Much of this site on a Pseudomonadota enamine/imine deaminase is charged or polar, so a binder must replace the water it displaces with suitable partners while fitting the nonpolar patches in between. The binder here is an antibody Fv with chains VH and VL. All structures and binding effects below come from computation, not experiment.

Target sequence: MQSIQSNLAPSAIGTYSQAIRCGNTVYLSGQIPLDPETMQLCSDEIRMQINQVFDNLAAVCEAAGGSLANLVKLTVYLTDLNHFPLVNEAMARYFAEPYPARAAIGVSALPRGAQVEIEGIMVLPANE

Starting Fv: VH: QVQLQESGPGLVKPSQTLSLTCSFSGFSLSTYAVYVGWIRQPSGKGLEWLAYINYPDYKEYNPSLKSRLTISKDTSKNQVSLKITSVTAADTAVYFCAREHSQKLNYWGQGTLVTVSS VL: DIQMTQSTSSLSASVGDRVTITCRASQRISRLLAWYQQKPGKAVKLLIYYASTLKSGVPSRFSGSGSGTDYTLTISSLQQEDFATYFCQQYDSEHWTFGQGTKLEIK

Here is the predicted structure of the unmutated complex.
Amino acid sequence: MQSIQSNLAPSAIGTYSQAIRCGNTVYLSGQIPLDPETMQLCSDEIRMQINQVFDNLAAVCEAAGGSLANLVKLTVYLTDLNHFPLVNEAMARYFAEPYPARAAIGVSALPRGAQVEIEGIMVLPANE
Amino acid sequence: QVQLQESGPGLVKPSQTLSLTCSFSGFSLSTYAVYVGWIRQPSGKGLEWLAYINYPDYKEYNPSLKSRLTISKDTSKNQVSLKITSVTAADTAVYFCAREHSQKLNYWGQGTLVTVSS
Amino acid sequence: DIQMTQSTSSLSASVGDRVTITCRASQRISRLLAWYQQKPGKAVKLLIYYASTLKSGVPSRFSGSGSGTDYTLTISSLQQEDFATYFCQQYDSEHWTFGQGTKLEIK
């Protein structure tokens, strides 16, 4: 199993990796909307938070040798499920068809006062 | 390191089509987190955004110019191109390409001057 | 589209001065505003985003503030290298717009 790290996503500052690759499958840690340069929330505005989360996931996917196009599953955590349509709007800009499988879950709180967190599973083409 | 460089014709006659190319290095459009956009600046005037594009081919155009603009990409060559049809003297400007990442235009090219003159 | 207005086209100032440059949006933009520095012959440089967040590597004498429709860029102690044109830009909408620019000139 191989750890994945990108300087273009928020640094791991605890007992976790940005992602772990096992074979052709990559398991991505949940991303909250931290600006990787400041390690602070990028904005109080939910649309910007959603965009930053996808930017962070994209950076980790690139470090794993792929892109967002290789994500097969996402789990979306929101402190307010009324924001779910905004996630759909963002995904139309970040993904082409076919879209990844997805779940959305309401939670009472997220780290650092974030309004959104997204984790994912990535599958890469077989090594040949 | 991220670098962008514009290339264009220098001089274009009125009513013709202006074609610009942005060549970049240090990143790839195949990462879905980035946009490359075009901004222009007429002499002694402000900046005007023209268009941007990303890897999934999501595009936006300045509404006032949309009927004359076409943005396209060649991901394998790390290039983004812009065409402006039916040019007039008002299209004389320095044209910049820039990269957007994490909601910032954090890298700009040096710009290329295009003059529309007979 | 959201119009950005920098009412002052040029300012004269001396090294060491405190300078404030203003920018007004035609509607509220939720602090989704950036400031850029432009010098002749050089690439445009991002200074500040999200109204007040300083880009890494930008000197701390630069600061930004504001909310709603009214935003400011402040240079606390002007240096020789700060003479340039400064633009604000909103990114609240997918259609980016810039202010007209404020040229900061040596007095």
């Amino acid at each position: 199993m191989q750890s994945i790290q990108s300087n273009l996503a928020p640094s791991a500052i605890g007992t976790y990796s940005q992602a772990i690759r096992c074979g052709n499958t990559v398991y991505l840690s949940g991303q909250i909307p931290l600006d990787p340069e400041t390690m602070q929330l990028c904005s109080d505005e939910i649309r910007m938070q959603i965009n930053q989360v996808f930017d962070n996931l994209a950076a980790v996917c690139e470090a794993a040798g792929g892109s967002l196009a290789n994500l097969v599953k996402l789990t979306v955590y929101l402190t307010d499920l009324n924001h779910f349509p905004l996630v759909n709007e963002a995904m139309a800009r970040y993904f082409a068809e076919p879209y990844p499988a997805r779940a959305a879950i309401g939670v009472s709180a997220l780290p650092r006062g974030a309004q959104v967190e997204i984790e994912g599973i990535m599958v890469l083409p077989a090594n040949e | 390191q991220v670098q962008l460089q514009e290339s264009g014709p220098g001089l274009v006659k009125p009513s013709q089509t202006l074609s610009l190319t942005c060549s970049f290095s240090g990143f790839s459009l195949s990462t879905y987190a980035v946009y490359v956009g075009w901004i222009r600046q007429p002499s002694g005037k402000g900046l005007e955004w023209l268009a941007y594009i990303n890897y999934p081919d999501y595009k936006e155009y300045n509404p006032s110019l949309k009927s004359r603009l076409t943005i396209s990409k060649d991901t394998s060559k790390n290039q983004v191109s812009l065409k402006i049809t039916s040019v007039t003297a008002a299209d004389t400007a320095v044209y910049f390409c820039a990269r957007e990442h994490s909601q910032k235009l954090n890298y700009w090219g040096q710009g290329t001057l295009v003059t529309v003159s007979s | 589209d959201i119009q950005m207005t920098q009412s002052t086209s040029s300012l004269s100032a001396s090294v060491g001065d405190r300078v404030t440059i203003t920018c007004r949006a035609s509607q509220r933009i939720s602090r989704l505003l950036a400031w850029y520095q432009q010098k002749p012959g050089k690439a445009v440089k991002l200074l500040i985003y999200y109204a007040s967040t300083l880009k890494s590597g930008v000197p701390s004498r630069f600061s930004g503030s504001g909310s709603g429709t009214d935003y400011t860029l402040t240079i606390s102690s002007l240096q020789q290298e700060d003479f340039a044109t400064y633009f604000c830009q909103q990114y609240d909408s997918e259609h980016w717009t810039f202010g007209q620019g404020t040229k900061l000139e040596i007095k």

Numbering runs sequentially along each chain. Each candidate is compared with the parent sequence, the best design up to that point.

## VL Y50L

VL Y50, in CDR-L2, rests against target S43. Does Y50L make this binder stickier to the target?

Result: No, it is predicted to be far less sticky. The model cannot place the candidate reliably. Leucine may be a poor stand-in for a broad, flat ring against this loop.

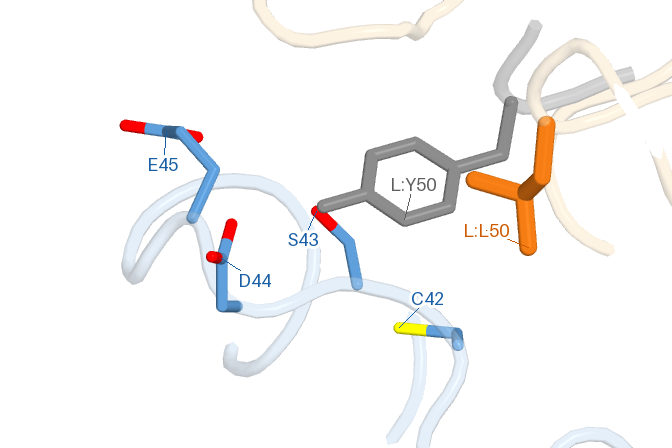
VL Y50L is shown with the old side chain gray, the new one orange, and target C42, S43, D44 and E45 blue. Only one of the repeated predictions is pictured each time, with dashes for its possible hydrogen bonds; the discussion ignores those that don't recur across predictions.

## VH H101R

VH H101, in CDR-H3, has no consistent target contact. Does H101R make the binder stick better?

Result: Yes, it improves predicted binding. R101 forms a salt bridge with target E62, probably because arginine is longer and more reliably charged than histidine. This candidate becomes the parent sequence.

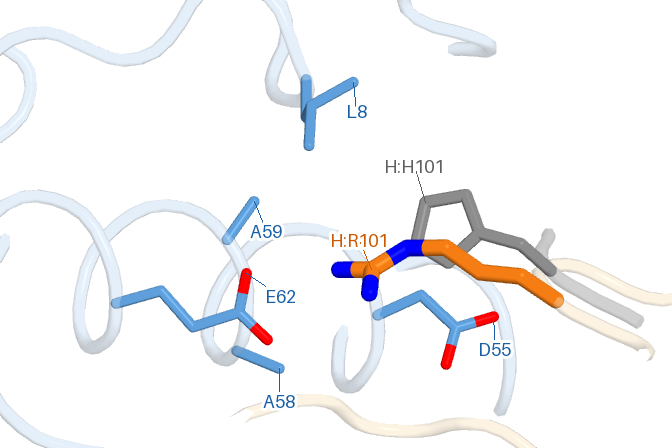
VH H101R is shown with target L8, D55, A58, A59 and E62.

## VH T31Y

VH T31, in CDR-H1, grazes target E62, G66 and S67. How would T31Y change the interaction?

Result: It is expected to weaken it. Tyrosine makes the same faint contacts, so its bulk apparently adds nothing, though the contacts do not explain the loss.

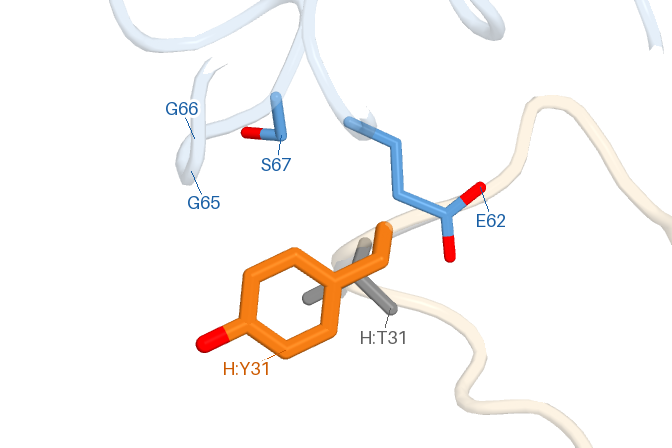
VH T31Y is shown with target E62, G65, G66 and S67.

## VH S102R

VH S102, in CDR-H3, hydrogen-bonds to target D55 through both backbone and side chain. Does S102R make this a weaker binder?

Result: Yes, far weaker in the prediction, with no dependable bound arrangement. Although its charge complements D55, arginine may be too large for the space serine occupies.

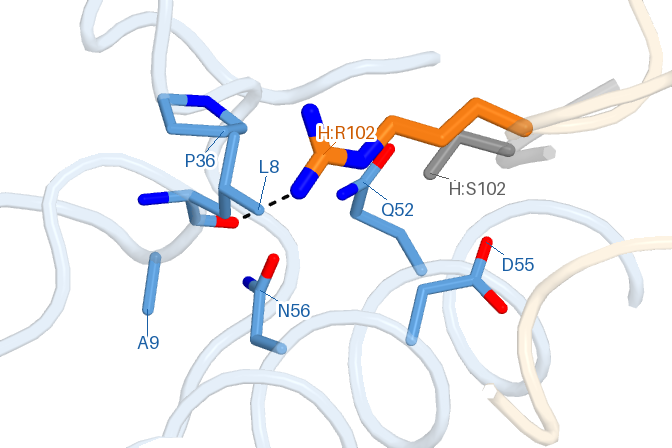
VH S102R is shown with target L8, A9, P36, Q52, D55 and N56.

## VH Y58G

VH Y58, in CDR-H2, lies against target R93. Statement: Y58G would impair recognition of the target. True?

Result: True, predicted recognition is severely impaired, and the binder's placement becomes uncertain. Aromatic rings pack well against arginine, and glycine probably removes that support while loosening the loop.

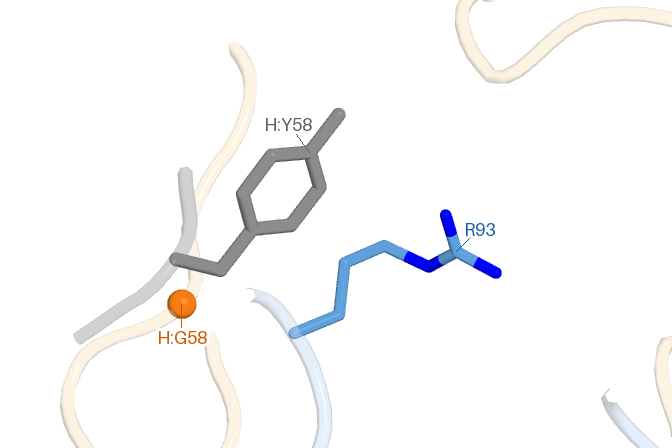
VH Y58G is shown with target R93.

## VL L32W

VL L32, in CDR-L1, sits against target M48. Does L32W make this binder stickier?

Result: No, it is modelled as much less sticky, and no trustworthy complex emerges. Both side chains are hydrophobic, so the likely problem is that tryptophan crowds the methionine.

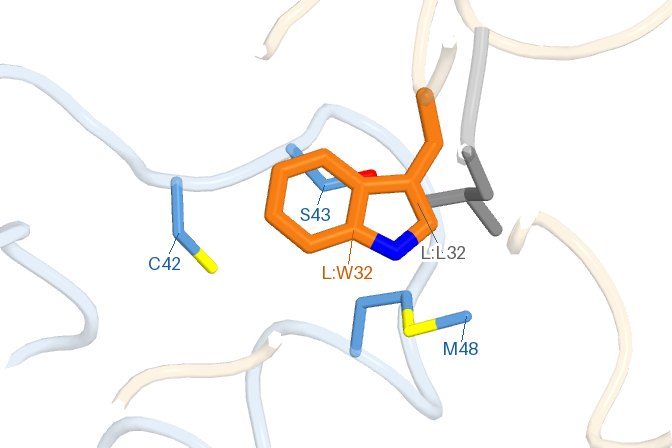
VL L32W is shown with target C42, S43 and M48.

## VH Y55Q

VH Y55, in CDR-H2, makes no lasting contact with the target. In your view, does Y55Q make the binder stick better?

Result: Yes, computed binding improves. Q55 also lacks a steady contact, but the backbone of VH A33 gains a hydrogen bond to target E62. The benefit may be indirect, through a shift in neighbouring loops. Y55Q joins the parent sequence.

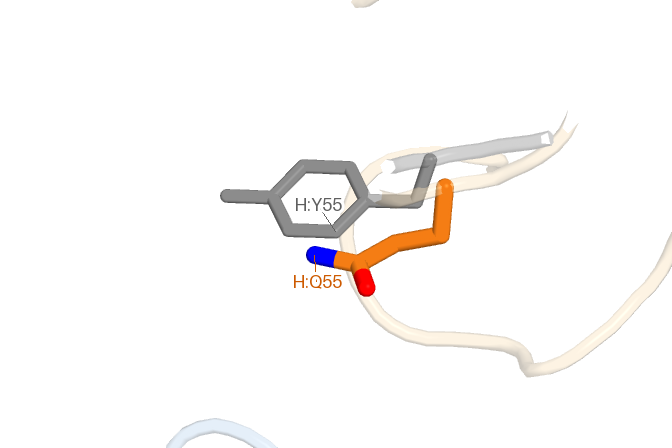
VH Y55Q is shown with no target residue near enough to draw.

## VH Y32E

VH Y32, in CDR-H1, leans on target E62. How would Y32E change the interaction?

Result: It is predicted to strengthen it greatly. E32 still touches E62, placing like charges close together, while VH S102 trades its hydrogen bonds to target D55 for packing. These contacts do not explain the gain. Y32E is carried forward.

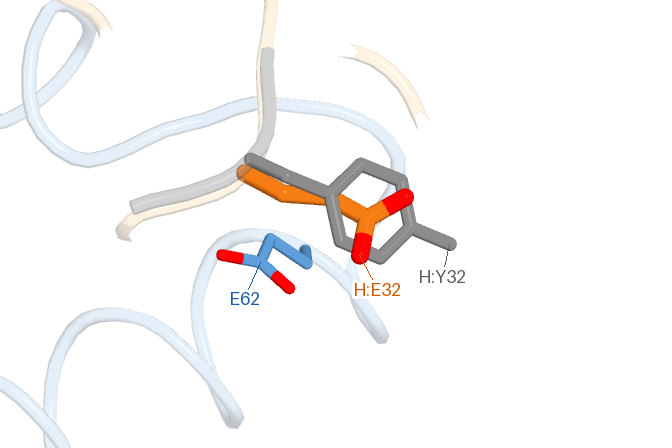
VH Y32E is shown with target E62.

## VH Y58N

The ring of VH Y58 still meets target R93. Does Y58N make this a weaker binder?

Result: Yes, it is computed to be weaker. N58 keeps contact with R93, and VL Y50 gains contact with target C42. The small amide probably offers arginine less surface than a ring does.

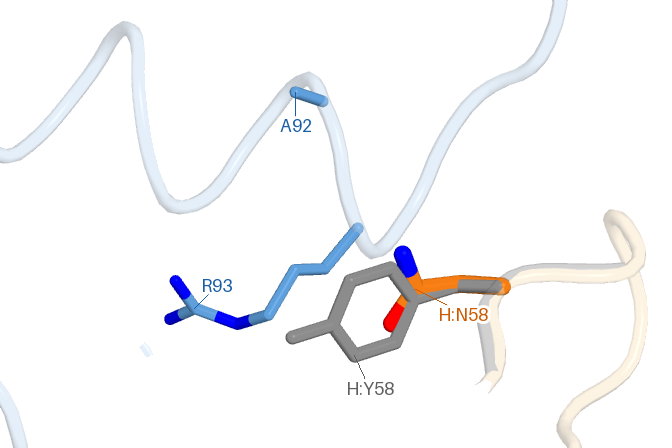
VH Y58N is shown with target A92 and R93.

## VH R101S

VH R101 forms a salt bridge with target E62. Statement: R101S would impair recognition. True?

Result: True, modelled recognition suffers badly. Serine has no steady target contact. Also lost are the VH A33 bond to target E62, VH S102 packing against target D55, and the VH K104 salt bridge to target D35, although A33 now touches target Y94. The arginine seems to stabilize contacts beyond its own.

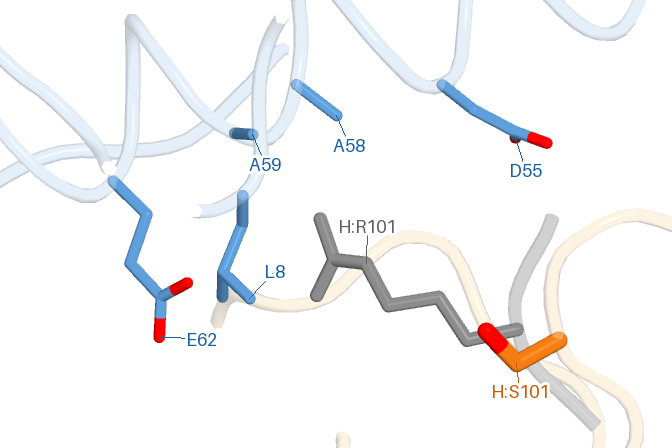
VH R101S is shown with target L8, D55, A58, A59 and E62.

## VH Q103F

VH Q103, in CDR-H3, rests on target M48. Does Q103F make this binder stickier?

Result: No, it is predicted to be less sticky. F103 touches target M48 and N51, and VH S102 switches from packing to hydrogen bonding with target D55. A polar amide may suit these partly polar surroundings better than a rigid hydrophobic ring.

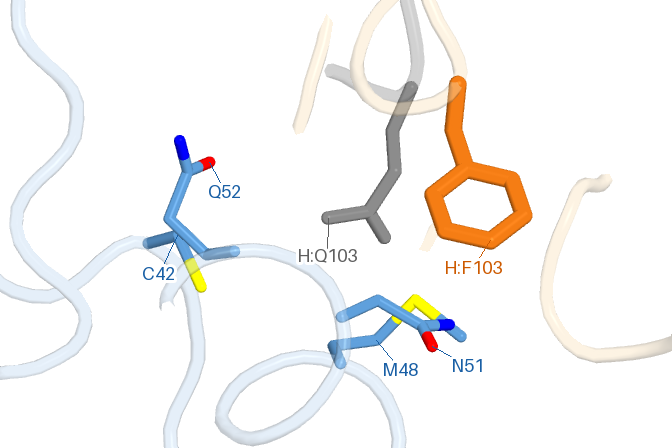
VH Q103F is shown with target C42, M48, N51 and Q52.

## VH T31A

VH T31 only brushes target E62, G66 and S67. Would you expect T31A to make the binder stick better?

Result: No, it makes predicted binding far worse. Alanine keeps those light contacts, but VH S102 loses its packing against target D55, and VH K104 its salt bridge to target E37. Since larger and smaller replacements both fare worse, threonine may help shape CDR-H1.

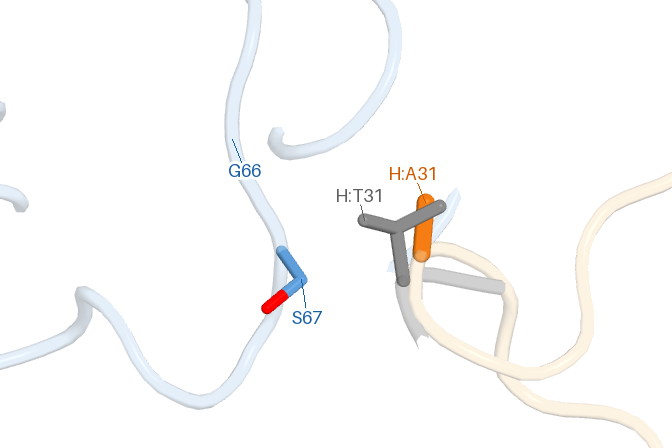
VH T31A is shown with target G66 and S67.

## VH Y58F

VH Y58 contacts target R93 in the parent sequence. How would Y58F change the interaction?

Result: It likely wouldn't change it, according to the model. F58 meets R93 too. Alongside the glycine and asparagine results, this suggests that the ring matters and the hydroxyl is dispensable. The parent sequence keeps tyrosine.

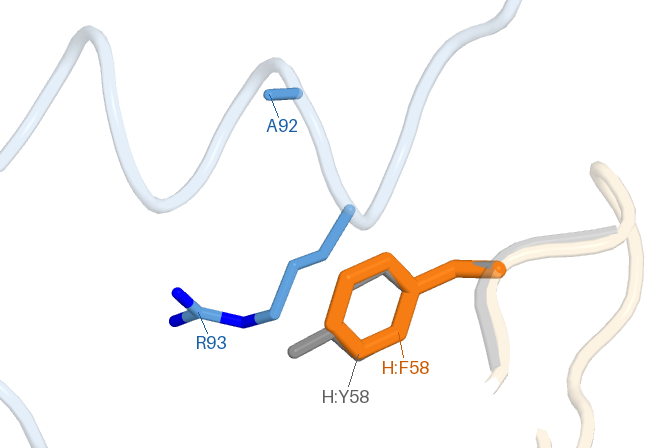
VH Y58F is shown with target A92 and R93.

## VH Y35R

VH Y35, in CDR-H1, makes glancing contact with target R93. Does Y35R make this a weaker binder?

Result: No, predicted binding is about unchanged. R35 has no consistent target contact, VH Q103 gains a hydrogen bond to target Q52, and VH S102 loses its packing against target D55. These shifts may offset each other. The substitution is not kept.

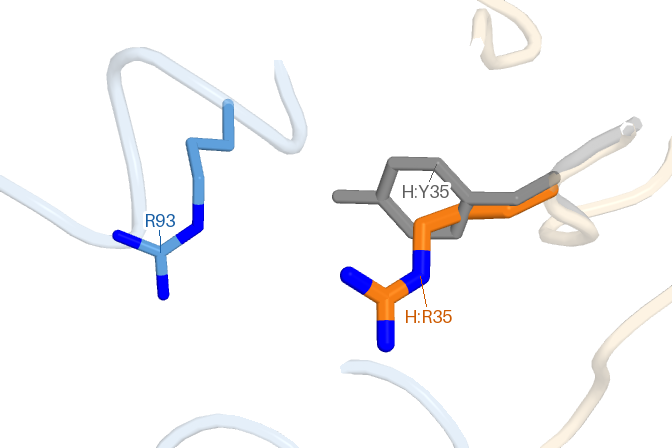
VH Y35R is shown with target R93.

## VL D92F

VL D92, in CDR-L3, holds target R47 through a salt bridge and a backbone hydrogen bond. Statement: D92F would impair recognition. True?

Result: Not true; computed recognition stays roughly steady. The salt bridge disappears, but the backbone bond survives. VL S30 gains packing and a hydrogen bond with target E45, which may compensate. The parent sequence retains aspartate.

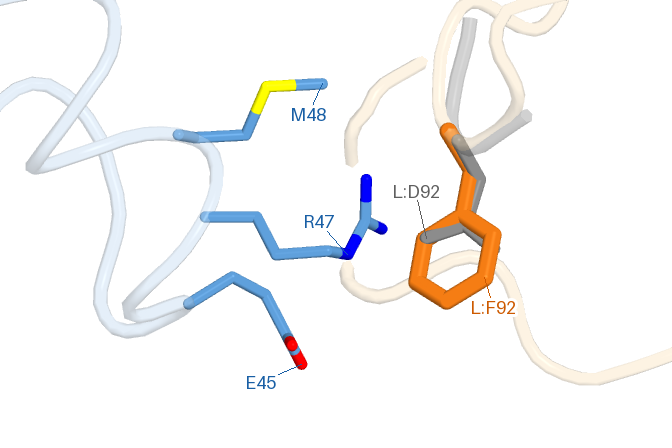
VL D92F is shown with target E45, R47 and M48.

## The best design

The best design combines VH H101R, Y55Q and Y32E. It is predicted to bind far better than the starting Fv, and its interface is modelled with confidence.

Final Fv: VH: QVQLQESGPGLVKPSQTLSLTCSFSGFSLSTEAVYVGWIRQPSGKGLEWLAYINQPDYKEYNPSLKSRLTISKDTSKNQVSLKITSVTAADTAVYFCARERSQKLNYWGQGTLVTVSS VL: DIQMTQSTSSLSASVGDRVTITCRASQRISRLLAWYQQKPGKAVKLLIYYASTLKSGVPSRFSGSGSGTDYTLTISSLQQEDFATYFCQQYDSEHWTFGQGTKLEIK

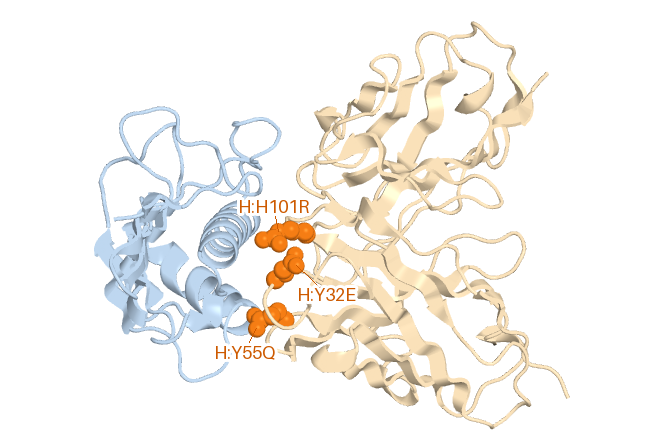
The whole final complex is shown with the target pale blue, the binder pale orange, and side chains that differ from the start as orange spheres.

## What this target wants

The predictions favor a long, positive side chain at VH 101 to pair with target E62, and an aromatic ring at VH 58 against target R93. They also favor tyrosine at VL 50 against target S43, a small serine at VH 102 beside target D55, and VL L32 and VH Q103 around target M48.

Threonine at VH 31, glutamate at VH 32 and glutamine at VH 55 are preferred for reasons their own contacts leave unclear. Modelled salt bridges from VH K104 to target D35 and E37, VL K55 to target E37, and VL E94 to target R93 extend the interface, although no candidate tests them directly. VH 35 and VL 92 each tolerate the one substitution tried.

The predictions argue against adding bulk at VL 32, VH 102 or VH 103, removing the rings at VH 58 or VL 50, shortening VH R101, or replacing VH T31 merely because its contacts look slight.